# Redesigning a minibinder for ribosomal protein uL29

Our target is large ribosomal subunit protein uL29, from unclassified Chloroflexota.

Target sequence: MKDMRRLSDNEIADQLRSAREELFDAKFRLATRQLKNFRSLPQTRRKIARLLHVMGERTTESESQSNG

Starting binder: NPPPSPEEIKAYKEFLYDFLFLLSSIVNAALDIFEKLAKRAGGKARERLTRRLNRFLDFMDEIEKRVVEALEDPELAKEVVEEIKAAL

The two are predicted to dock like this:
């Protein structure tokens, strides 16, 4: 959470897209019995959750600054 | 109890892979739903949704951790498969 607040809005969007691609790839490798790093599933999901939360915080901050 | 045969280990592992894939599909769907709902939510509602998602992820992580342990330990595989079947 705190570490991701250093990222720009564009970097957050890029990391979110990349994390979703990583999750899709891990799931494909799981289906084909090729997945070696099982920790990638929960780690990537938690990363996505953090990125989505930070995106929401920045939207709220932007609206507040615009109003005030 | 004697250790399971190689054939039994293979069958247990196939079940565990299938179950892990099912769990992964459920969690991925939850993330997609969360993103859609969070996009429409105000700040307070979004924070509540995030907390609920994190609790759900904590719960699913514990289940998946046990499944992964069983995939990596043939002695454990039978026990975990039987636990899952009993819960379903």
């Amino acid at each position: 959470m705190k570490d991701m607040r250093r990222l720009s809005d564009n970097e957050i969007a890029d990391q979110l897209r990349s994390a979703r691609e990583e999750l899709f790839d891990a799931k494909f490798r799981l289906a084909t019995r090729q997945l070696k790093n099982f920790r990638s599933l929960p780690q990537t999901r938690r990363k996505i959750a953090r990125l989505l939360h930070v995106m929401g915080e920045r939207t709220t901050e932007s609206e507040s600054q615009s109003n005030g | 109890n004697p250790p399971p045969s190689p054939e039994e280990i293979k069958a247990y592992k196939e079940f565990l892979y299938d179950f892990l894939f099912l769990l992964s599909s459920i969690v991925n769907a939850a993330l997609d739903i969360f993103e859609k709902l969070a996009k429409r939510a105000g700040g307070k509602a979004r924070e509540r949704l995030t907390r609920r998602l994190n609790r759900f992820l904590d719960f699913m992580d514990e289940i998946e951790k046990r499944v992964v342990e069983a995939l990596e330990d043939p002695e454990l595989a039978k026990e975990v498969v039987e636990e899952i079947k009993a819960a379903l």

Every structure and effect on binding here is computed, not measured.

## Trial 1: Glu14 to Asp, Ser24 to Lys, Asn54 to Arg

We begin with three binder replacements. Glu14 forms a salt bridge with target Arg33, while Ser24 and Asn54 hydrogen-bond to target Arg45 and Arg46, respectively. Probably, these replacements leave the binder holding on far less tightly, so the starting design remains our parent. No reliable pose emerges. Two new positive charges facing arginines could be responsible.

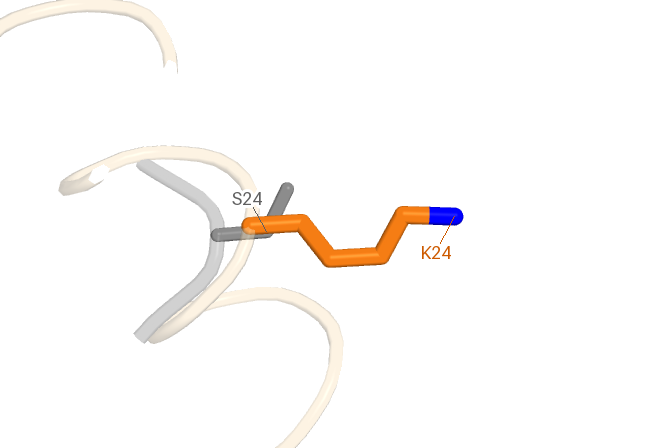
Ser24 to Lys, with the old binder overlaid on the new pose (old side chain gray, new orange); target residues, blue elsewhere, are too distant to draw. The close-ups each come from a single predicted structure, whose polar contacts are dashed; some don't hold up in repeat predictions, and the text doesn't count them.

## Trial 2: Asp18 to Gln

Binder Asp18 also pairs with target Arg33. We would expect the Gln variant to bind about as tightly as the parent, which we keep. Gln18 only grazes the arginine, suggesting that this salt bridge is dispensable.

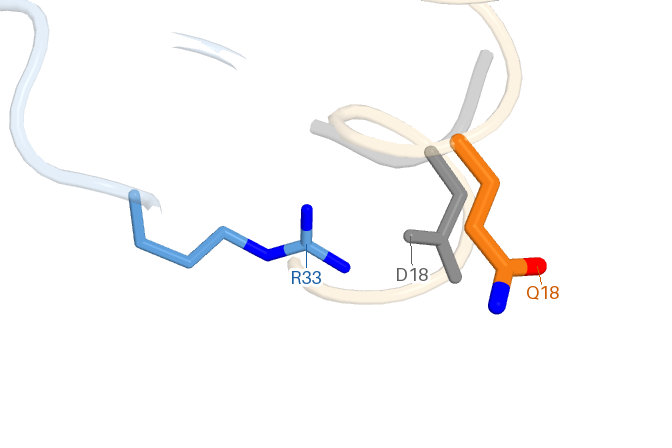
Asp18 to Gln, beside target Arg33.

## Trial 3: Glu14 to Asp, Phe34 to His

Binder Glu14 pairs with target Arg33, and Phe34 rests against target Leu52. With these replacements, affinity will probably increase, and both enter the parent. Asp14 keeps the bridge, His34 hardly reaches the leucine, and binder Leu57 gains a backbone hydrogen bond to target Arg46. Perhaps the helices settle more favorably.

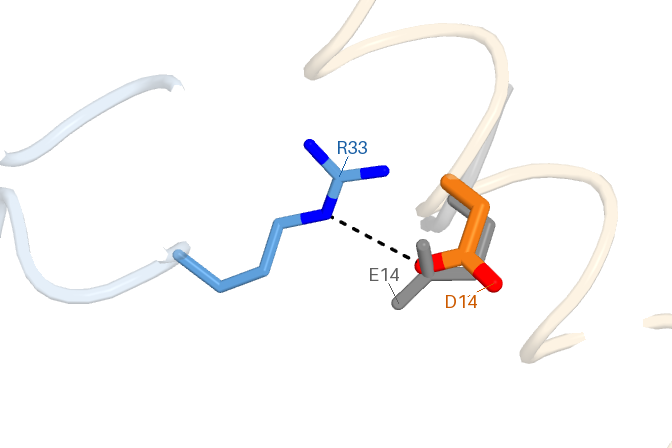
Glu14 to Asp, beside target Arg33.

## Trial 4: Leu71 to Lys

On the binder's second helix, Leu71 lies against target Phe38. Lysine probably leaves binding about as tight, and the parent stays. Lys71 still meets the ring, presumably through its hydrocarbon stem, though binder Ser24 loses its hydrogen bond to target Arg45.

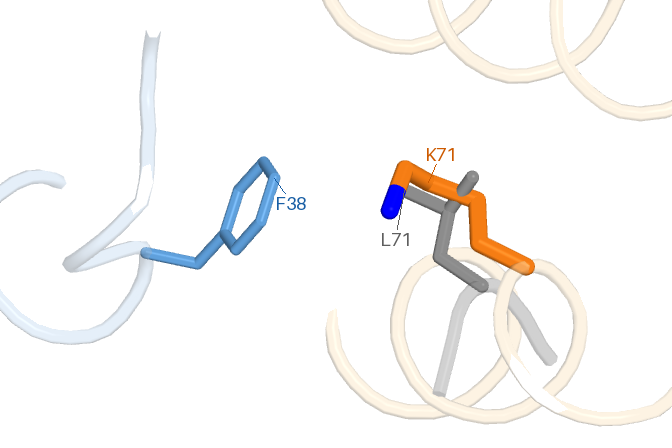
Leu71 to Lys, beside target Phe38.

## Trial 5: Ser24 to His, Asn28 to Glu, Asn54 to Phe

Binder Ser24 hydrogen-bonds to target Arg45. Asn28 only brushes target Leu23, Lys27 and Arg45, and Asn54 skims target Arg46 and Ala49. We would expect this variant to bind more tightly, and it becomes the parent.

His24 keeps the hydrogen bond, adds one to the backbone of target Leu23, and nestles against target Leu23, Lys27 and Leu30. Glu28 pairs with that lysine, while Phe54 covers target Met1, Arg46 and Ala49. Fuller packing and matched charges plausibly help, but we cannot divide the credit.

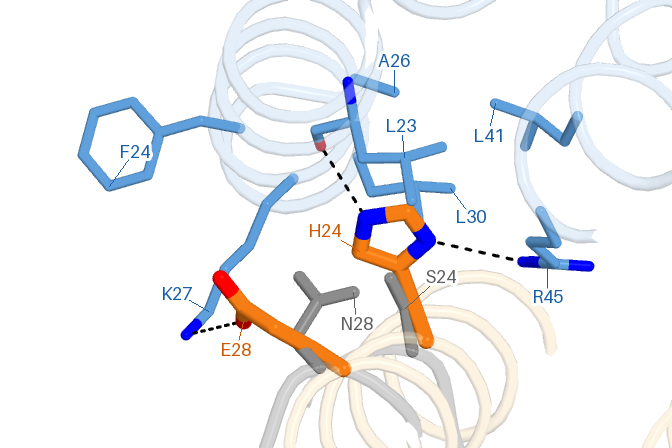
Ser24 to His and Asn28 to Glu, with target residues including Leu23, Lys27, Leu30 and Arg45.

## Trial 6: Phe54 to Trp, Asp61 to Ile, Val68 to Leu

Binder Phe54 covers target Met1, Arg46 and Ala49; Asp61 touches target Pro42 and bridges to Arg45 and Arg46; Val68 meets target Phe38. With these replacements, affinity will probably fall sharply, so we keep the parent.

Trp54 lies against target Ala49 and Arg50, and Leu68 additionally reaches target Leu35. Ile61 retains only the proline contact. Removing an acid from two arginines is a likely cost, though not tested alone.

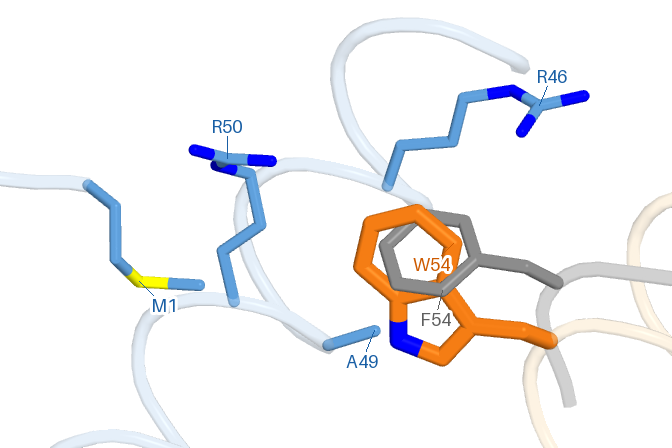
Phe54 to Trp, with target Met1, Arg46, Ala49 and Arg50.

## Trial 7: Tyr17 to Glu, Glu35 to Tyr, Arg46 to Pro

Binder Tyr17 leans on target Arg33, and Glu35 pairs with target Arg20 while touching Leu52. The binder's own Arg46 lies along target His53, Gly56 and Glu57 and hydrogen-bonds to Thr60. Probably, this combination leaves binding far weaker, and the parent stands. Without a trustworthy pose we cannot read contacts, but proline may disrupt the second helix.

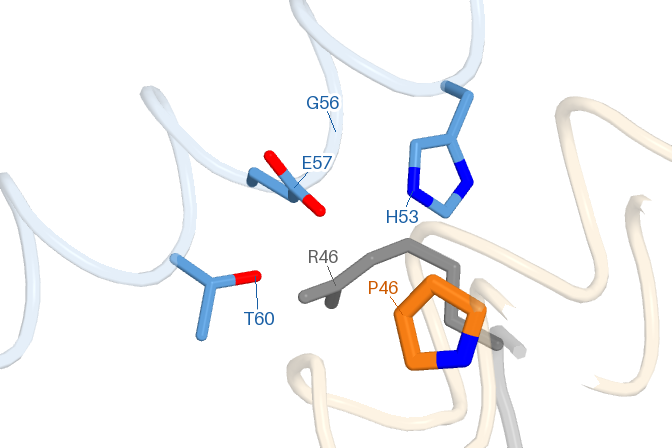
Binder Arg46 to Pro, with target His53, Gly56, Glu57 and Thr60.

## Trial 8: Phe21 to Tyr, Leu22 to Glu, Asp32 to Asn

Binder Phe21 sits on target Lys27 and Ala31, Leu22 has no steady partner, and Asp32 pairs with target Arg20. We would expect this variant to bind about as tightly as the parent, which stays. Tyr21 adds target Leu30, Glu22 remains unengaged, and Asn32 loses the bridge. These effects may be small or may cancel.

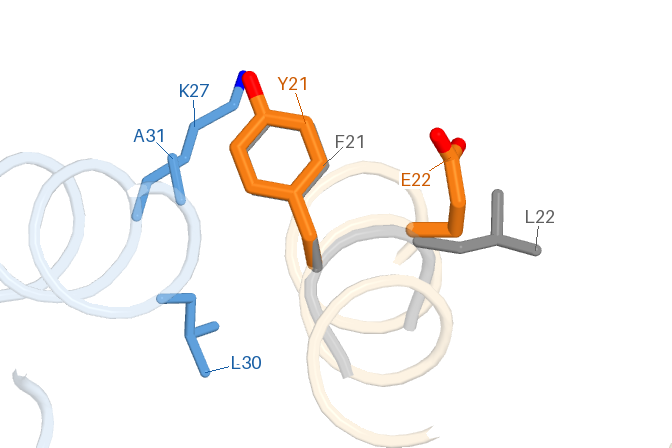
Phe21 to Tyr and Leu22 to Glu, with target Lys27, Leu30 and Ala31.

## Trial 9: Leu31 to Trp

Binder Leu31, in the first helix, meets target Ile48. With tryptophan here, affinity will probably drop steeply, so we keep leucine. Trp31 touches target Arg45 and Ile48, but binder His24 loses its hydrogen bond to target Leu23 and its contact with Leu30, and binder His34 leaves target Leu52, which it touches in the parent. The bulky ring seems to push its neighbors out of place.

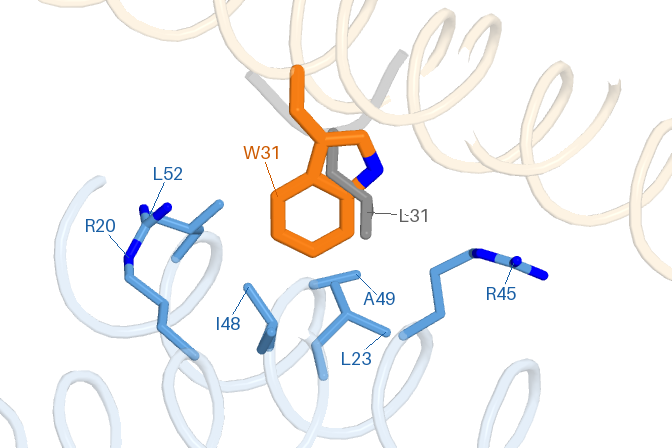
Leu31 to Trp, with target residues including Leu23, Arg45, Ile48 and Leu52.

## Trial 10: Asp14 to Glu

Binder Asp14 pairs with target Arg33. Restoring glutamate probably leaves binding about as tight, and the parent keeps Asp14. Either acid makes the bridge, which hints that His34 matters more in trial 3.

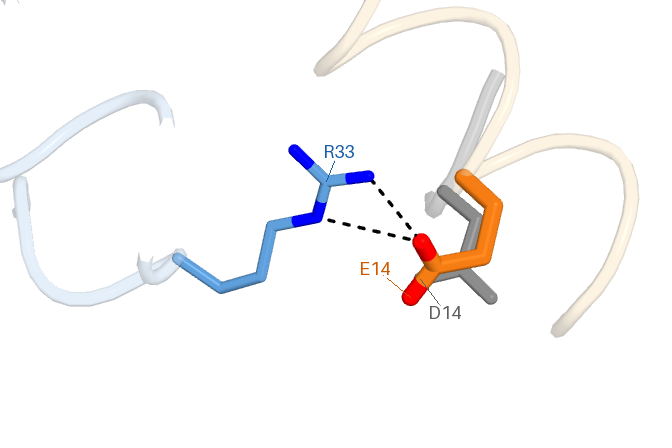
Asp14 to Glu, beside target Arg33.

## Trial 11: Asp18 to Leu, Thr50 to Ser, Asp58 to Gln

Binder Asp18 and Asp58 pair with target Arg33 and Arg46, respectively, while Thr50 both presses against and hydrogen-bonds to target His53. We would expect this variant to bind more weakly, so the parent stays. Both bridges vanish, Ser50 keeps only the hydrogen bond, and binder Phe54 and Leu57 slip off target Arg46. Given trial 2, the second-helix losses look the likelier cause.

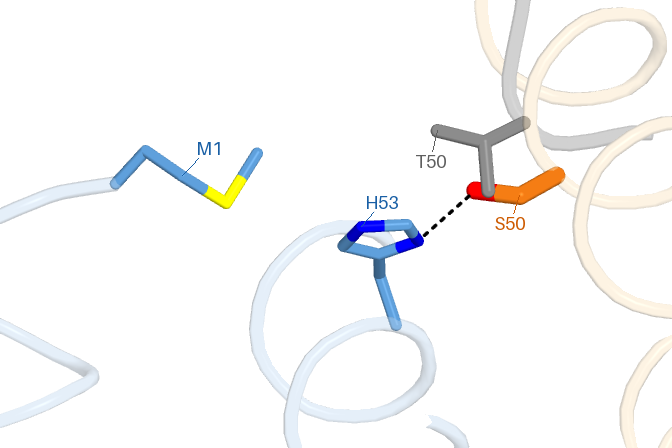
Thr50 to Ser, with target Met1 and His53.

## Trial 12: Phe21 to Leu, Glu28 to Val, Leu57 to Ala

Binder Phe21 touches target Lys27 and Ala31, Glu28 pairs with that lysine, and Leu57 lies across target Arg45 and Arg46. With these replacements, affinity will probably decrease greatly, and we keep the parent. Leu21 preserves the packing and adds target Leu30, but Val28 cannot form the bridge and Ala57 loses steady contact. Those two losses plausibly dominate.

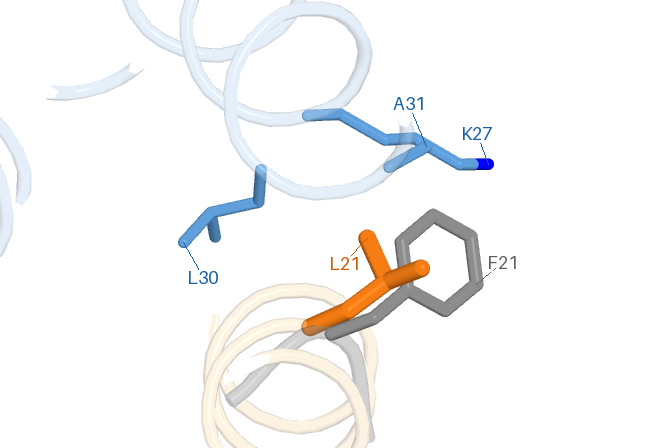
Phe21 to Leu, with target Lys27, Leu30 and Ala31.

## Trial 13: Glu35 to Gly

Binder Glu35 bridges to target Arg20 and rests on target Leu52. Probably, glycine leaves the binder holding on more tightly, and this becomes the parent. Gly35 scarcely touches the leucine, binder Leu31 regains target Arg45, and binder Glu47 approaches the like-charged target Glu57. These contacts do not readily explain the gain.

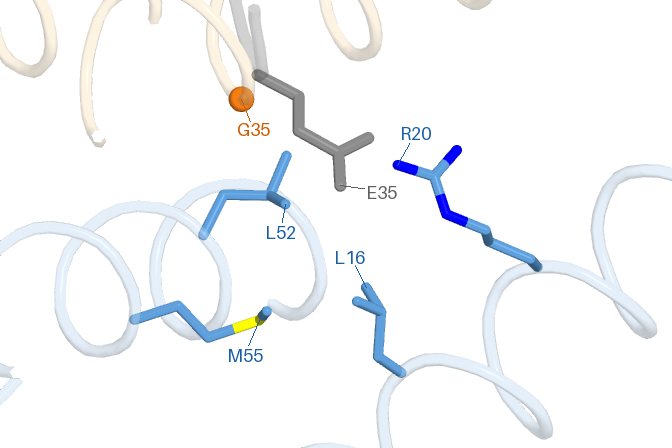
Glu35 to Gly, with target Leu16, Arg20, Leu52 and Met55.

## Trial 14: His24 to Tyr, Leu31 to Ile, Arg46 to Asn

Binder His24 hydrogen-bonds to target Leu23 and Arg45; Leu31 meets target Arg45, Ile48 and Ala49; binder Arg46 reaches target His53, Gly56, Glu57 and Thr60. We would expect this variant to bind more weakly than the parent, which stays.

Tyr24 lies against target Leu30, Leu41 and Arg45 without either hydrogen bond. Ile31 loses target Ala49, and Asn46 engages only target His53. Any of these losses could contribute.

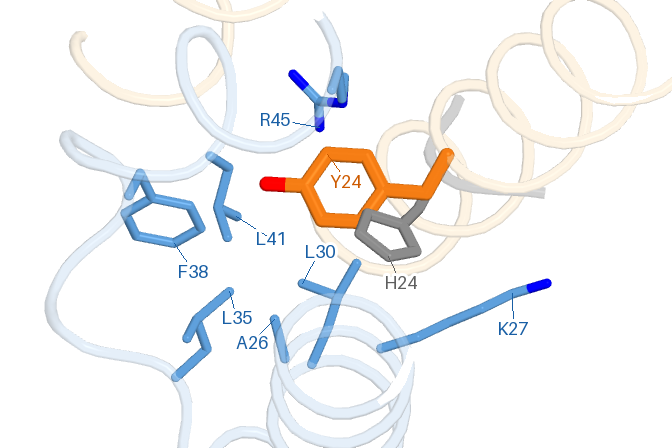
His24 to Tyr, with target residues including Leu30, Leu41 and Arg45.

## Trial 15: Glu47 to Gly, Leu53 to Ile

Binder Glu47 sits near target Glu57, and Leu53 covers target Ala49. With these replacements, affinity will probably stay about level, and the parent is unchanged. Gly47 removes the like-charge pairing, while Ile53 only skims the alanine. Reduced repulsion may offset poorer packing.

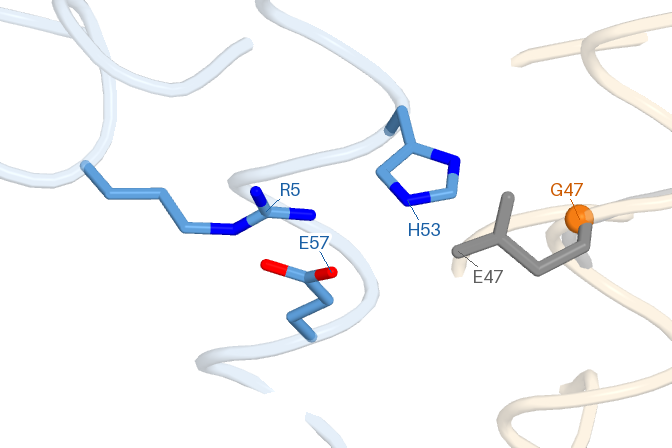
Glu47 to Gly, with target Arg5, His53 and Glu57.

## Trial 16: His24 to Gln

Binder His24 contacts target Leu23, Lys27, Leu30 and Arg45. Glutamine probably leaves binding about as tight, and we keep histidine. Gln24 still touches the lysine and hydrogen-bonds to the arginine, which may be enough, especially as binder Phe21 picks up target Leu30.

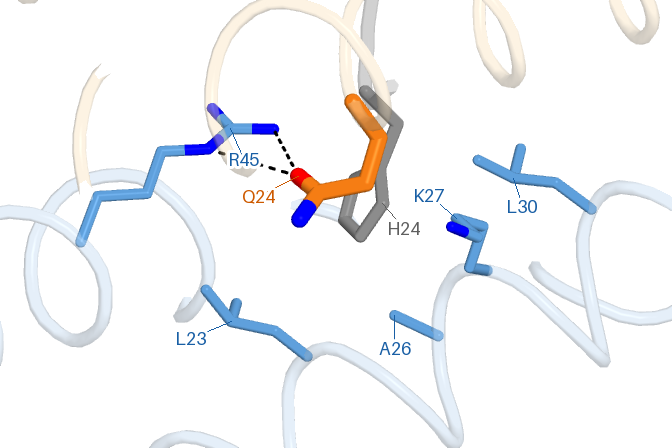
His24 to Gln, with target Leu23, Ala26, Lys27, Leu30 and Arg45.

## What this target wants

Our best design comes from trial 13 and is predicted to bind far more tightly than the start. It carries Glu14 to Asp, Ser24 to His, Asn28 to Glu, Phe34 to His, Glu35 to Gly and Asn54 to Phe.

Final binder: NPPPSPEEIKAYKDFLYDFLFLLHSIVEAALDIHGKLAKRAGGKARERLTRRLFRFLDFMDEIEKRVVEALEDPELAKEVVEEIKAAL

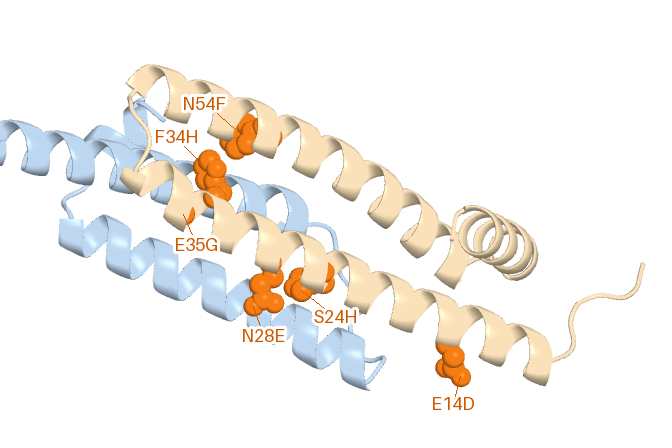
The final complex, with the target pale blue, the binder pale orange and side chains that differ from the start as orange spheres.

The predictions favor acids facing the target's positive charges: Asp or Glu at binder position 14 for Arg33, Glu28 for Lys27, and Asp58, Asp61 and Glu64 around Arg45 and Arg46. The bridges from binder positions 18 and 32 appear less important.

They also favor well-fitted hydrophobic side chains, with binder Leu31, Phe54 and Leu57 covering the patch around target Arg45, Arg46, Ile48 and Ala49. Binder position 24 suits a hydrogen-bonding His or Gln, position 35 prefers Gly to Glu, and position 34 seems to prefer His to Phe. A long Arg at binder position 46 extends the interface to target Thr60.

The clearest thing to avoid is tryptophan at binder position 31. Less certainly, because these replacements come in groups, the predictions disfavor positive charges at 24 and 54, proline at 46, alanine at 57, and removing the acids at 28, 58 and 61.